# A nanobody against a tail completion protein

The target was a tail completion protein, a component of the bacteriophage tail. Its binding site centred on an alanine-rich helix, flanked by a strand on one side and by a second helix and a loop on the other.

Target sequence: MAGTSRDTKALVMAALAAALPSTEVVSTVPYANGDPPDPLVLVIATGGQGQHHRVLSTGQVTIDSFAPTTGQAMRLALRVDAVINALVAGHDWPVTKVTGNAPAESPDPTITAARATATYQITTRNQP

Starting nanobody: ELQLVESGGGLVQAGGSLTVSCAASGFTISDYAEGWSRQAPGKERELVAAILSNGVIFYADTVKGRFTISRDNAKNTLYLQMNSLKPEDTAMYYCAKHVFSEGRATTYWGQGTQVTVSG

Structure prediction before any mutation:
């Protein structure tokens, strides 16, 4: 029941973990000098407008999807995209709007794993 | 230490009903989601149903209208009521709790309970 960006990120991470039971969901990169061995989703709070209209808050999250191949990373990112856009369909749920860009290939030349990324703005009702 | 114990699985005829439950013991951790997943032989584990800490519920399309997830917070027990069961629902059913701690979403799994639908 959080209207804050911290609570929004936690809810996003939990929703992804619940919906993607074979995929690790993290908010910090768990590897120092190698590729992640398995599919992995990284969720980073990247700002947003904050509170507006006294009753709403908009936070921004950037979500990176990693996999061994570009096709696999994009498919994972599309599953993430479906979960994030489903957040507005919940009952008794403070998320009122989700906007964002389609997932895009975003290779990191320092690792051999493929990466796809998308950024989402998530609007929630503030707690009374 | 958090432990999850599923129960209530068994053999049931197609069209029948079954309720599985998951009792959690140990210290209560701030979890953000709880749910049920299932795994049939030779297949990946797949989502069945999840409930977020704010009450939002997700169901896999294959079970919508037939399965109901619920939670009894006083007993720290998660339930899955399964109606109109089909042979393709045969699987090991696992409960899970999803927590966020120290920058990670950690999932605690039970050992599973077998549901077998004959017919």
């Amino acid at each position: 029941m959080a209207g804050t960006s911290r609570d929004t990120k936690a809810l996003v991470m939990a929703a992804l973990a619940a919906a993607l039971p074979s995929t690790e969901v993290v908010s910090t990169v768990p590897y120092a000098n190698g590729d992640p061995p398995d599919p992995l989703v990284l969720v980073i709070a990247t700002g947003g407008q904050g509170q507006h209209h006294r009753v709403l808050s908009t936070g921004q999250v950037t979500i990176d999807s990693f996999a061994p191949t570009t096709g696999q990373a994009m498919r994972l990112a599309l599953r993430v995209d479906a979960v994030i856009n489903a957040l507005v369909a919940g009952h008794d749920w403070p998320v009122t709007k989700v906007t964002g860009n389609a997932p895009a290939e975003s290779p990191d030349p320092t690792i051999t794993a493929a990466r796809a990324t998308a950024t989402y703005q998530i609007t929630t009702r503030n707690q009374p | 230490e958090l432990q999850l114990v599923e129960s209530g699985g068994g053999l049931v005829q197609a069209g029948g009903s079954l309720t599985v439950s998951c009792a959690a013991s140990g210290f209560t951790i701030s979890d953000y989601a709880e749910g049920w997943s299932r795994q049939a032989p030779g297949k990946e584990r797949e989502l069945v149903a999840a409930i977020l800490s704010n009450g939002v519920i997700f169901y896999a399309d294959t079970v919508k209208g037939r399965f109901t997830i619920s939670r009894d917070n006083a007993k720290n027990t998660l339930y899955l009521q399964m109606n109109s069961l089909k042979p393709e629902d045969t699987a090991m059913y696992y409960c899970a709790k999803h927590v966020f701690s120290e920058g990670r979403a950690t999932t605690y799994w039970g050992q599973g309970t077998q549901v077998t639908v004959s017919g």

All structures were predicted, and every statement about binding rests on computed assessments of those models rather than on measurement. Residues are numbered sequentially along each chain, without an antibody scheme.

In the starting model, the nanobody's CDR3 lay across the alanine-rich helix and hydrogen-bonded to the target's backbone at Val25 and Ser27. CDR1 met the same helix, while CDR2 reached from it toward the target's Ala86 and Trp93. Each step was compared with the parent, meaning the best design up to that point.

## CDR3 and the alanine-rich helix

Step 1, A105S, gave a nanobody predicted to bind far more weakly. Its Ala105 had rested against the target's Met13 and Val25 and made a backbone hydrogen bond with the latter, whereas the serine variant could not be placed reliably. Serine can form the same backbone bond, so the likely problem was a hydroxyl in tight, nonpolar surroundings.

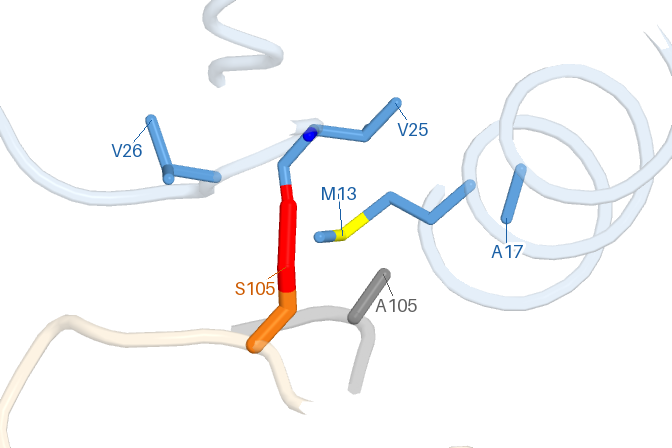
A105S near the target's Met13, Ala17 and Val25, with the old side chain gray, the new one orange and target residues blue. In every panel, a dashed line is a polar contact in that particular model; some don't hold up in repeat predictions, and the text doesn't count them.

H98M, in step 2, also weakened predicted binding greatly. The binder's His98 had covered the target's Ala17 and Ala18, and with methionine no dependable complex emerged. A flat ring may have suited this shallow surface better than a flexible chain.

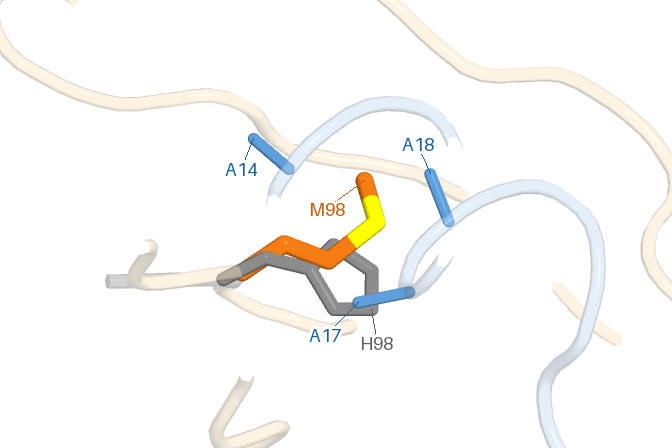
H98M, laid onto the parent's pose, beside the target's Ala14, Ala17 and Ala18.

With F100V in step 3, the nanobody was predicted to bind far more tightly. Phe100 had touched the target's Lys9 and Met13, while Val100 settled against Ala10, Met13 and Ala14. Alanines barely project from a helix, and a compact side chain probably let the loop approach them closely. Although the binder's Val56 lost contact with the target's Trp93, this variant became the parent.

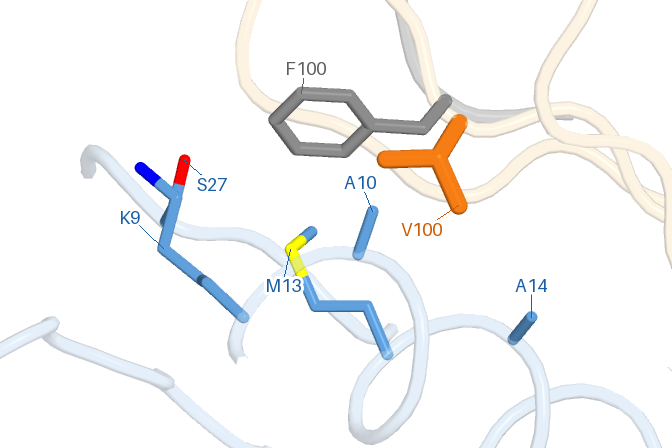
F100V beside the target's Lys9, Ala10, Met13 and Ala14.

Step 4 introduced V100Y, and the variant was expected to bind far more weakly. Valine's fit against the target's Ala10, Met13 and Ala14 gave way to an uncertain placement of the nanobody. Together with the phenylalanine result, this suggested too little room for an aromatic ring.

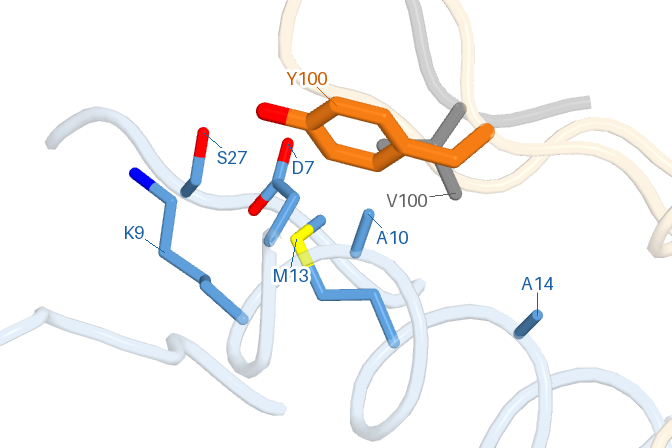
V100Y with the target's Lys9, Ala10, Met13 and Ala14.

## CDR2 across the two helices

Predicted binding fell sharply with L52W in step 5. The parent's Leu52 lay against the target's Leu11 and Ala15, but the tryptophan variant had no well-defined binding mode. Both side chains are hydrophobic, so the bulk of the indole was the likelier obstacle.

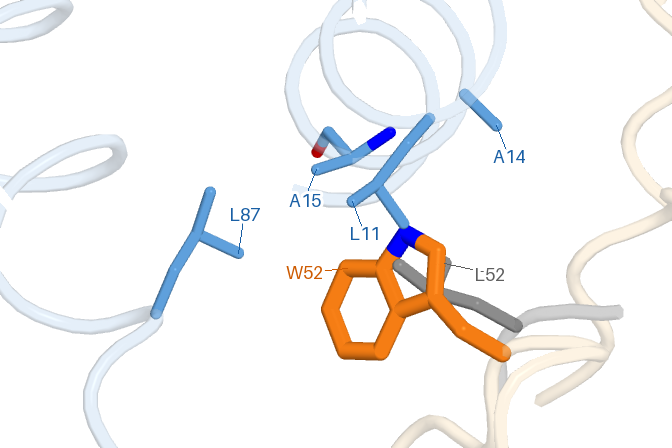
L52W beside the target's Leu11, Ala14, Ala15 and Leu87.

The double mutant of step 6, N54D/F58L, was predicted to bind more tightly, and both mutations were carried forward. Asn54 had only grazed the target's Leu11 and Pro94, whereas Asp54 sat firmly against them. Leu58 kept phenylalanine's contacts with the target's Ala15 and Ala86 but gave up Leu87. Closer packing at 54 or reduced bulk at 58 could have helped, and the step did not separate them.

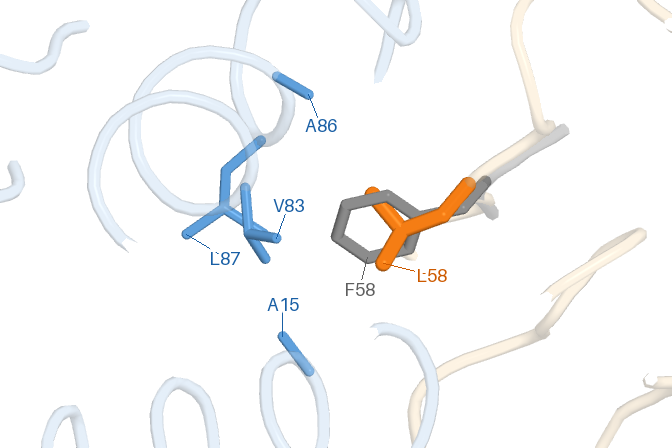
F58L near the target's Ala15, Ala86 and Leu87.

In step 7, L58R made modelled binding far weaker. Where leucine had covered the target's Ala15 and Ala86, arginine merely brushed Ala86 and Leu87. Other binder residues lost contacts too, including Leu52 with the target's Leu11 and Arg104 with Val26, although Val56 reached Pro94. This nonpolar patch presumably offered little compensation for stripping water from a charged group.

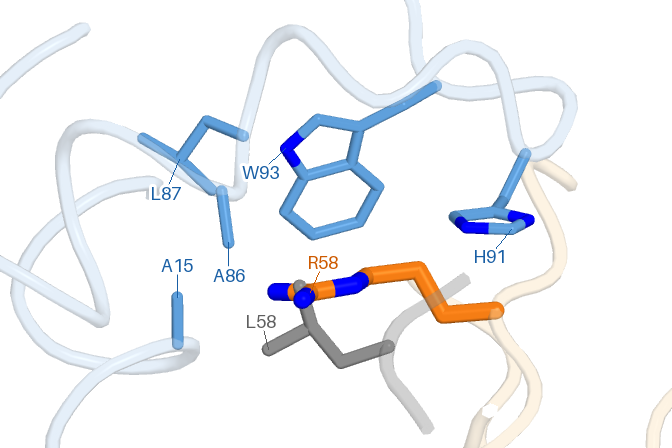
L58R with the target's Ala15, Ala86, Leu87 and Trp93.

## CDR3 between helix and strand

The V100M variant of step 8 was predicted to bind far more weakly. Methionine kept valine's contacts with the target's Ala10 and Met13 but lost Ala14. The nanobody also shifted, parting its Asp54 from the target's Pro94 and its Leu58 from Ala86. Hydrophobicity alone seemed insufficient at position 100, where the short, branched valine outperformed larger side chains.

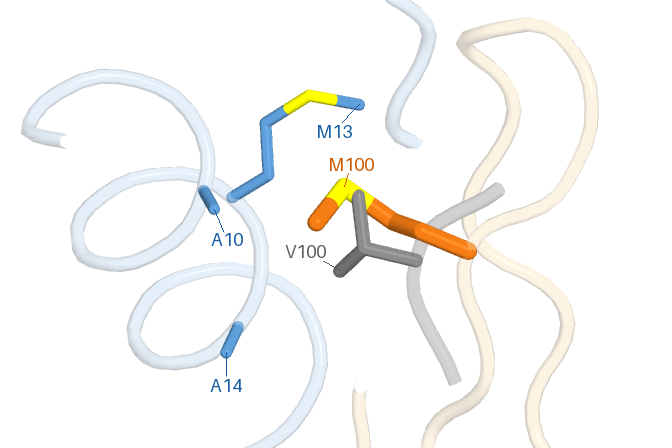
V100M against the target's Ala10, Met13 and Ala14.

Step 9, I57V/G103V, left predicted binding about the same, and the parent was retained. Neither isoleucine nor valine at binder position 57 touched the target consistently. Val103 preserved glycine's backbone hydrogen bond with the target's Ser27, and further hydrogen bonds to that serine appeared from the backbones of Val103 and Glu102. Reliance on main-chain atoms may explain why a side chain was tolerated here.

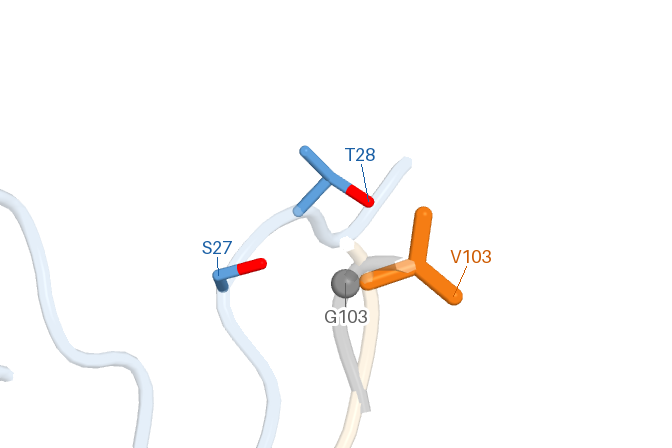
G103V beside the target's Ser27 and Thr28.

## The CDR loops around the helices

L52I in step 10 likewise made little difference to expected binding and was not kept. Leucine had touched the target's Leu11 and Ala15, isoleucine only Ala15. Elsewhere, the binder's Asp54 gained a salt bridge with the target's Arg6 and Val56 met Pro94, while Leu58 left Ala15. With a nonpolar side chain of equal size, gains and losses appeared to balance.

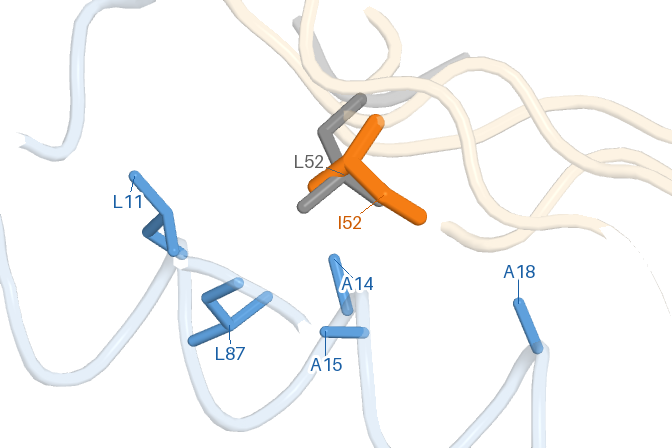
L52I near the target's Leu11, Ala14 and Ala15.

Step 11 combined Y32R/A105G, and the nanobody was predicted to bind far more weakly. In the parent, Tyr32 lay on the target's Ala10, and Ala105 both touched and hydrogen-bonded to Val25. The variant yielded no trustworthy arrangement. Arginine may have brought charge onto a nonpolar surface, and glycine may have removed packing and loosened CDR3, but neither could be blamed alone.

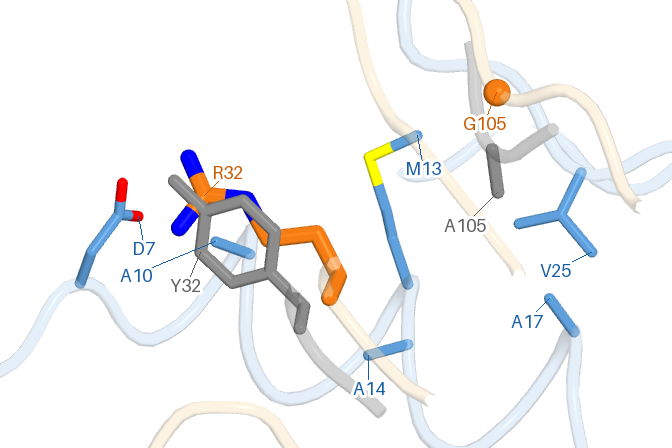
Y32R/A105G with the target's Ala10, Met13, Ala14 and Val25.

Modelled binding weakened with V56Y in step 12. Val56 had contacted the target's Leu87. Tyrosine kept that contact, reached Trp93 and hydrogen-bonded to the backbone of Ala86, but the binder's Leu58 lost its own hold on Ala86. The larger residue may have made its new interactions at its neighbour's expense.

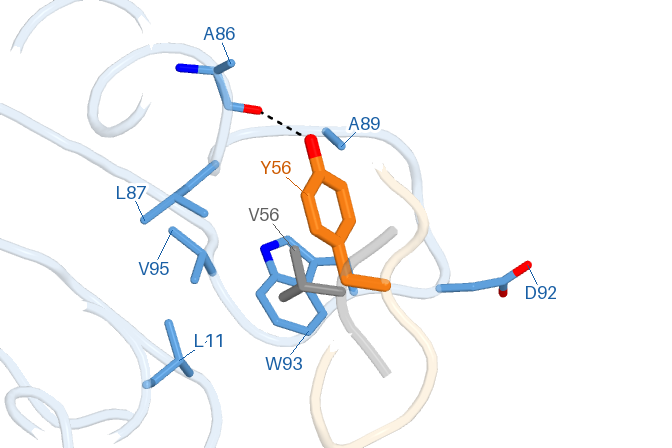
V56Y beside the target's Ala86, Leu87 and Trp93.

After D54Y in step 13, predicted affinity was essentially unchanged, so Asp54 stayed. Tyrosine touched the target's Leu11 and Pro94, as aspartate had, and added Arg6. That such different residues performed alike suggested a roomy position with no strict need for negative charge.

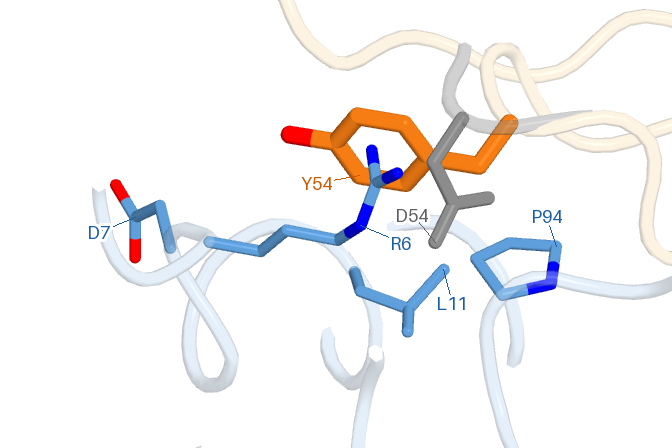
D54Y near the target's Arg6, Leu11 and Pro94.

Step 14, L52Q, produced a variant expected to bind more weakly. Glutamine met the target's Ala14 instead of Leu11 and Ala15. The binder's Asp54 gained a salt bridge with the target's Arg6 and ceded its Pro94 contact to Val56, while His98 came away from Ala17 and Arg45 from Pro21. A polar amide probably matched this hydrophobic surface less well than leucine or isoleucine.

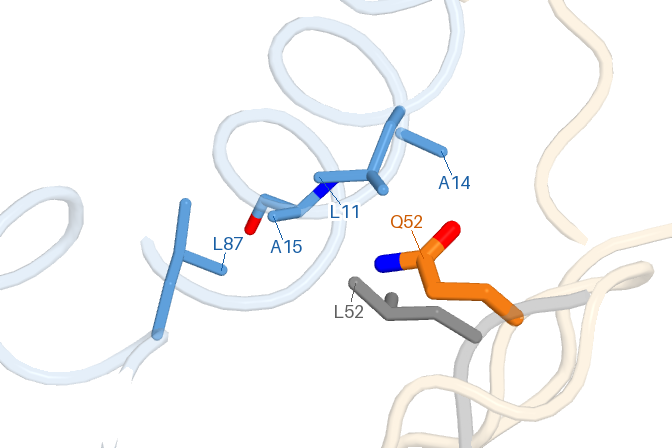
L52Q with the target's Leu11, Ala14 and Ala15.

With E34M in step 15, the nanobody was predicted to bind more tightly, and the mutation was kept. Neither glutamate nor methionine at this CDR1 position made steady contact with the target, and the only gain was between the binder's Val56 and the target's Pro94. The contacts did not readily explain the improvement, though an effect on the nanobody's own packing was possible.

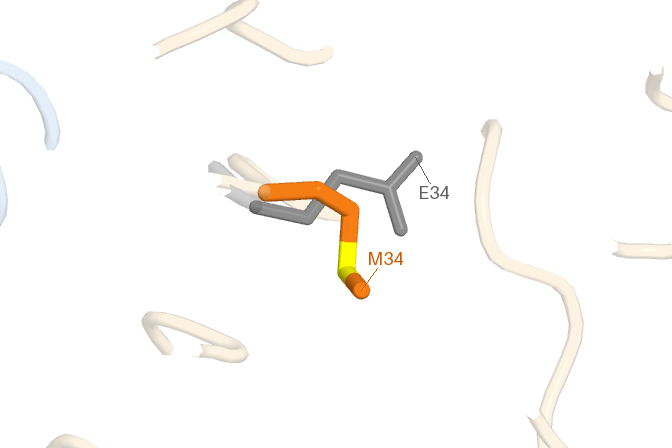
E34M, with no target residue close enough to be drawn.

## The interface as a whole

The best design carried E34M/N54D/F58L/F100V. It had a confidently modelled interface and was predicted to bind far more tightly than the starting nanobody.

Its sequence: ELQLVESGGGLVQAGGSLTVSCAASGFTISDYAMGWSRQAPGKERELVAAILSDGVILYADTVKGRFTISRDNAKNTLYLQMNSLKPEDTAMYYCAKHVVSEGRATTYWGQGTQVTVSG

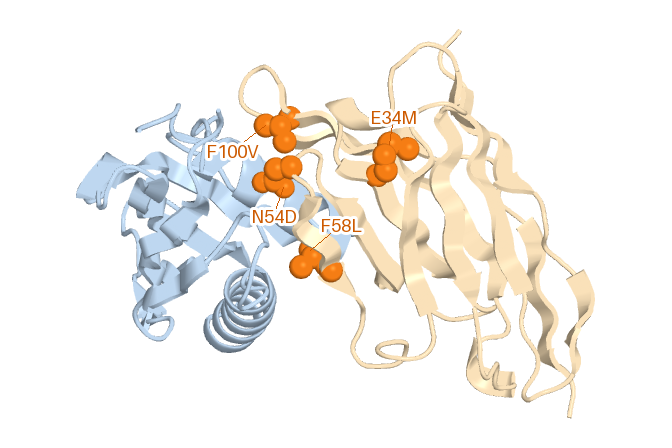
The whole final complex, with the target pale blue, the binder pale orange and side chains that differ from the start as orange spheres.

The predictions favored compact, mostly nonpolar side chains against this target's alanine-rich surface. In CDR3, that meant valine at 100 against the target's Ala10, Met13 and Ala14, histidine at 98 over Ala17 and Ala18, and alanine at 105 beside Val25. Backbone hydrogen bonds from binder positions 103 and 105 held the loop along the strand, accompanied by a salt bridge from Arg104 to the target's Glu24 that was never tested by mutation.

In CDR2, the models preferred leucine or isoleucine at 52, valine at 56 and leucine at 58, while position 54 accepted aspartate or tyrosine. Away from direct contact, methionine was favored over glutamate at 34. The predictions argued against large side chains at binder positions 52, 56 and 100, methionine at 98, polar groups at 52 and 105, and arginine at 58. Added hydrogen bonds or salt bridges did not by themselves signal tighter predicted binding, and close fit appeared to matter more.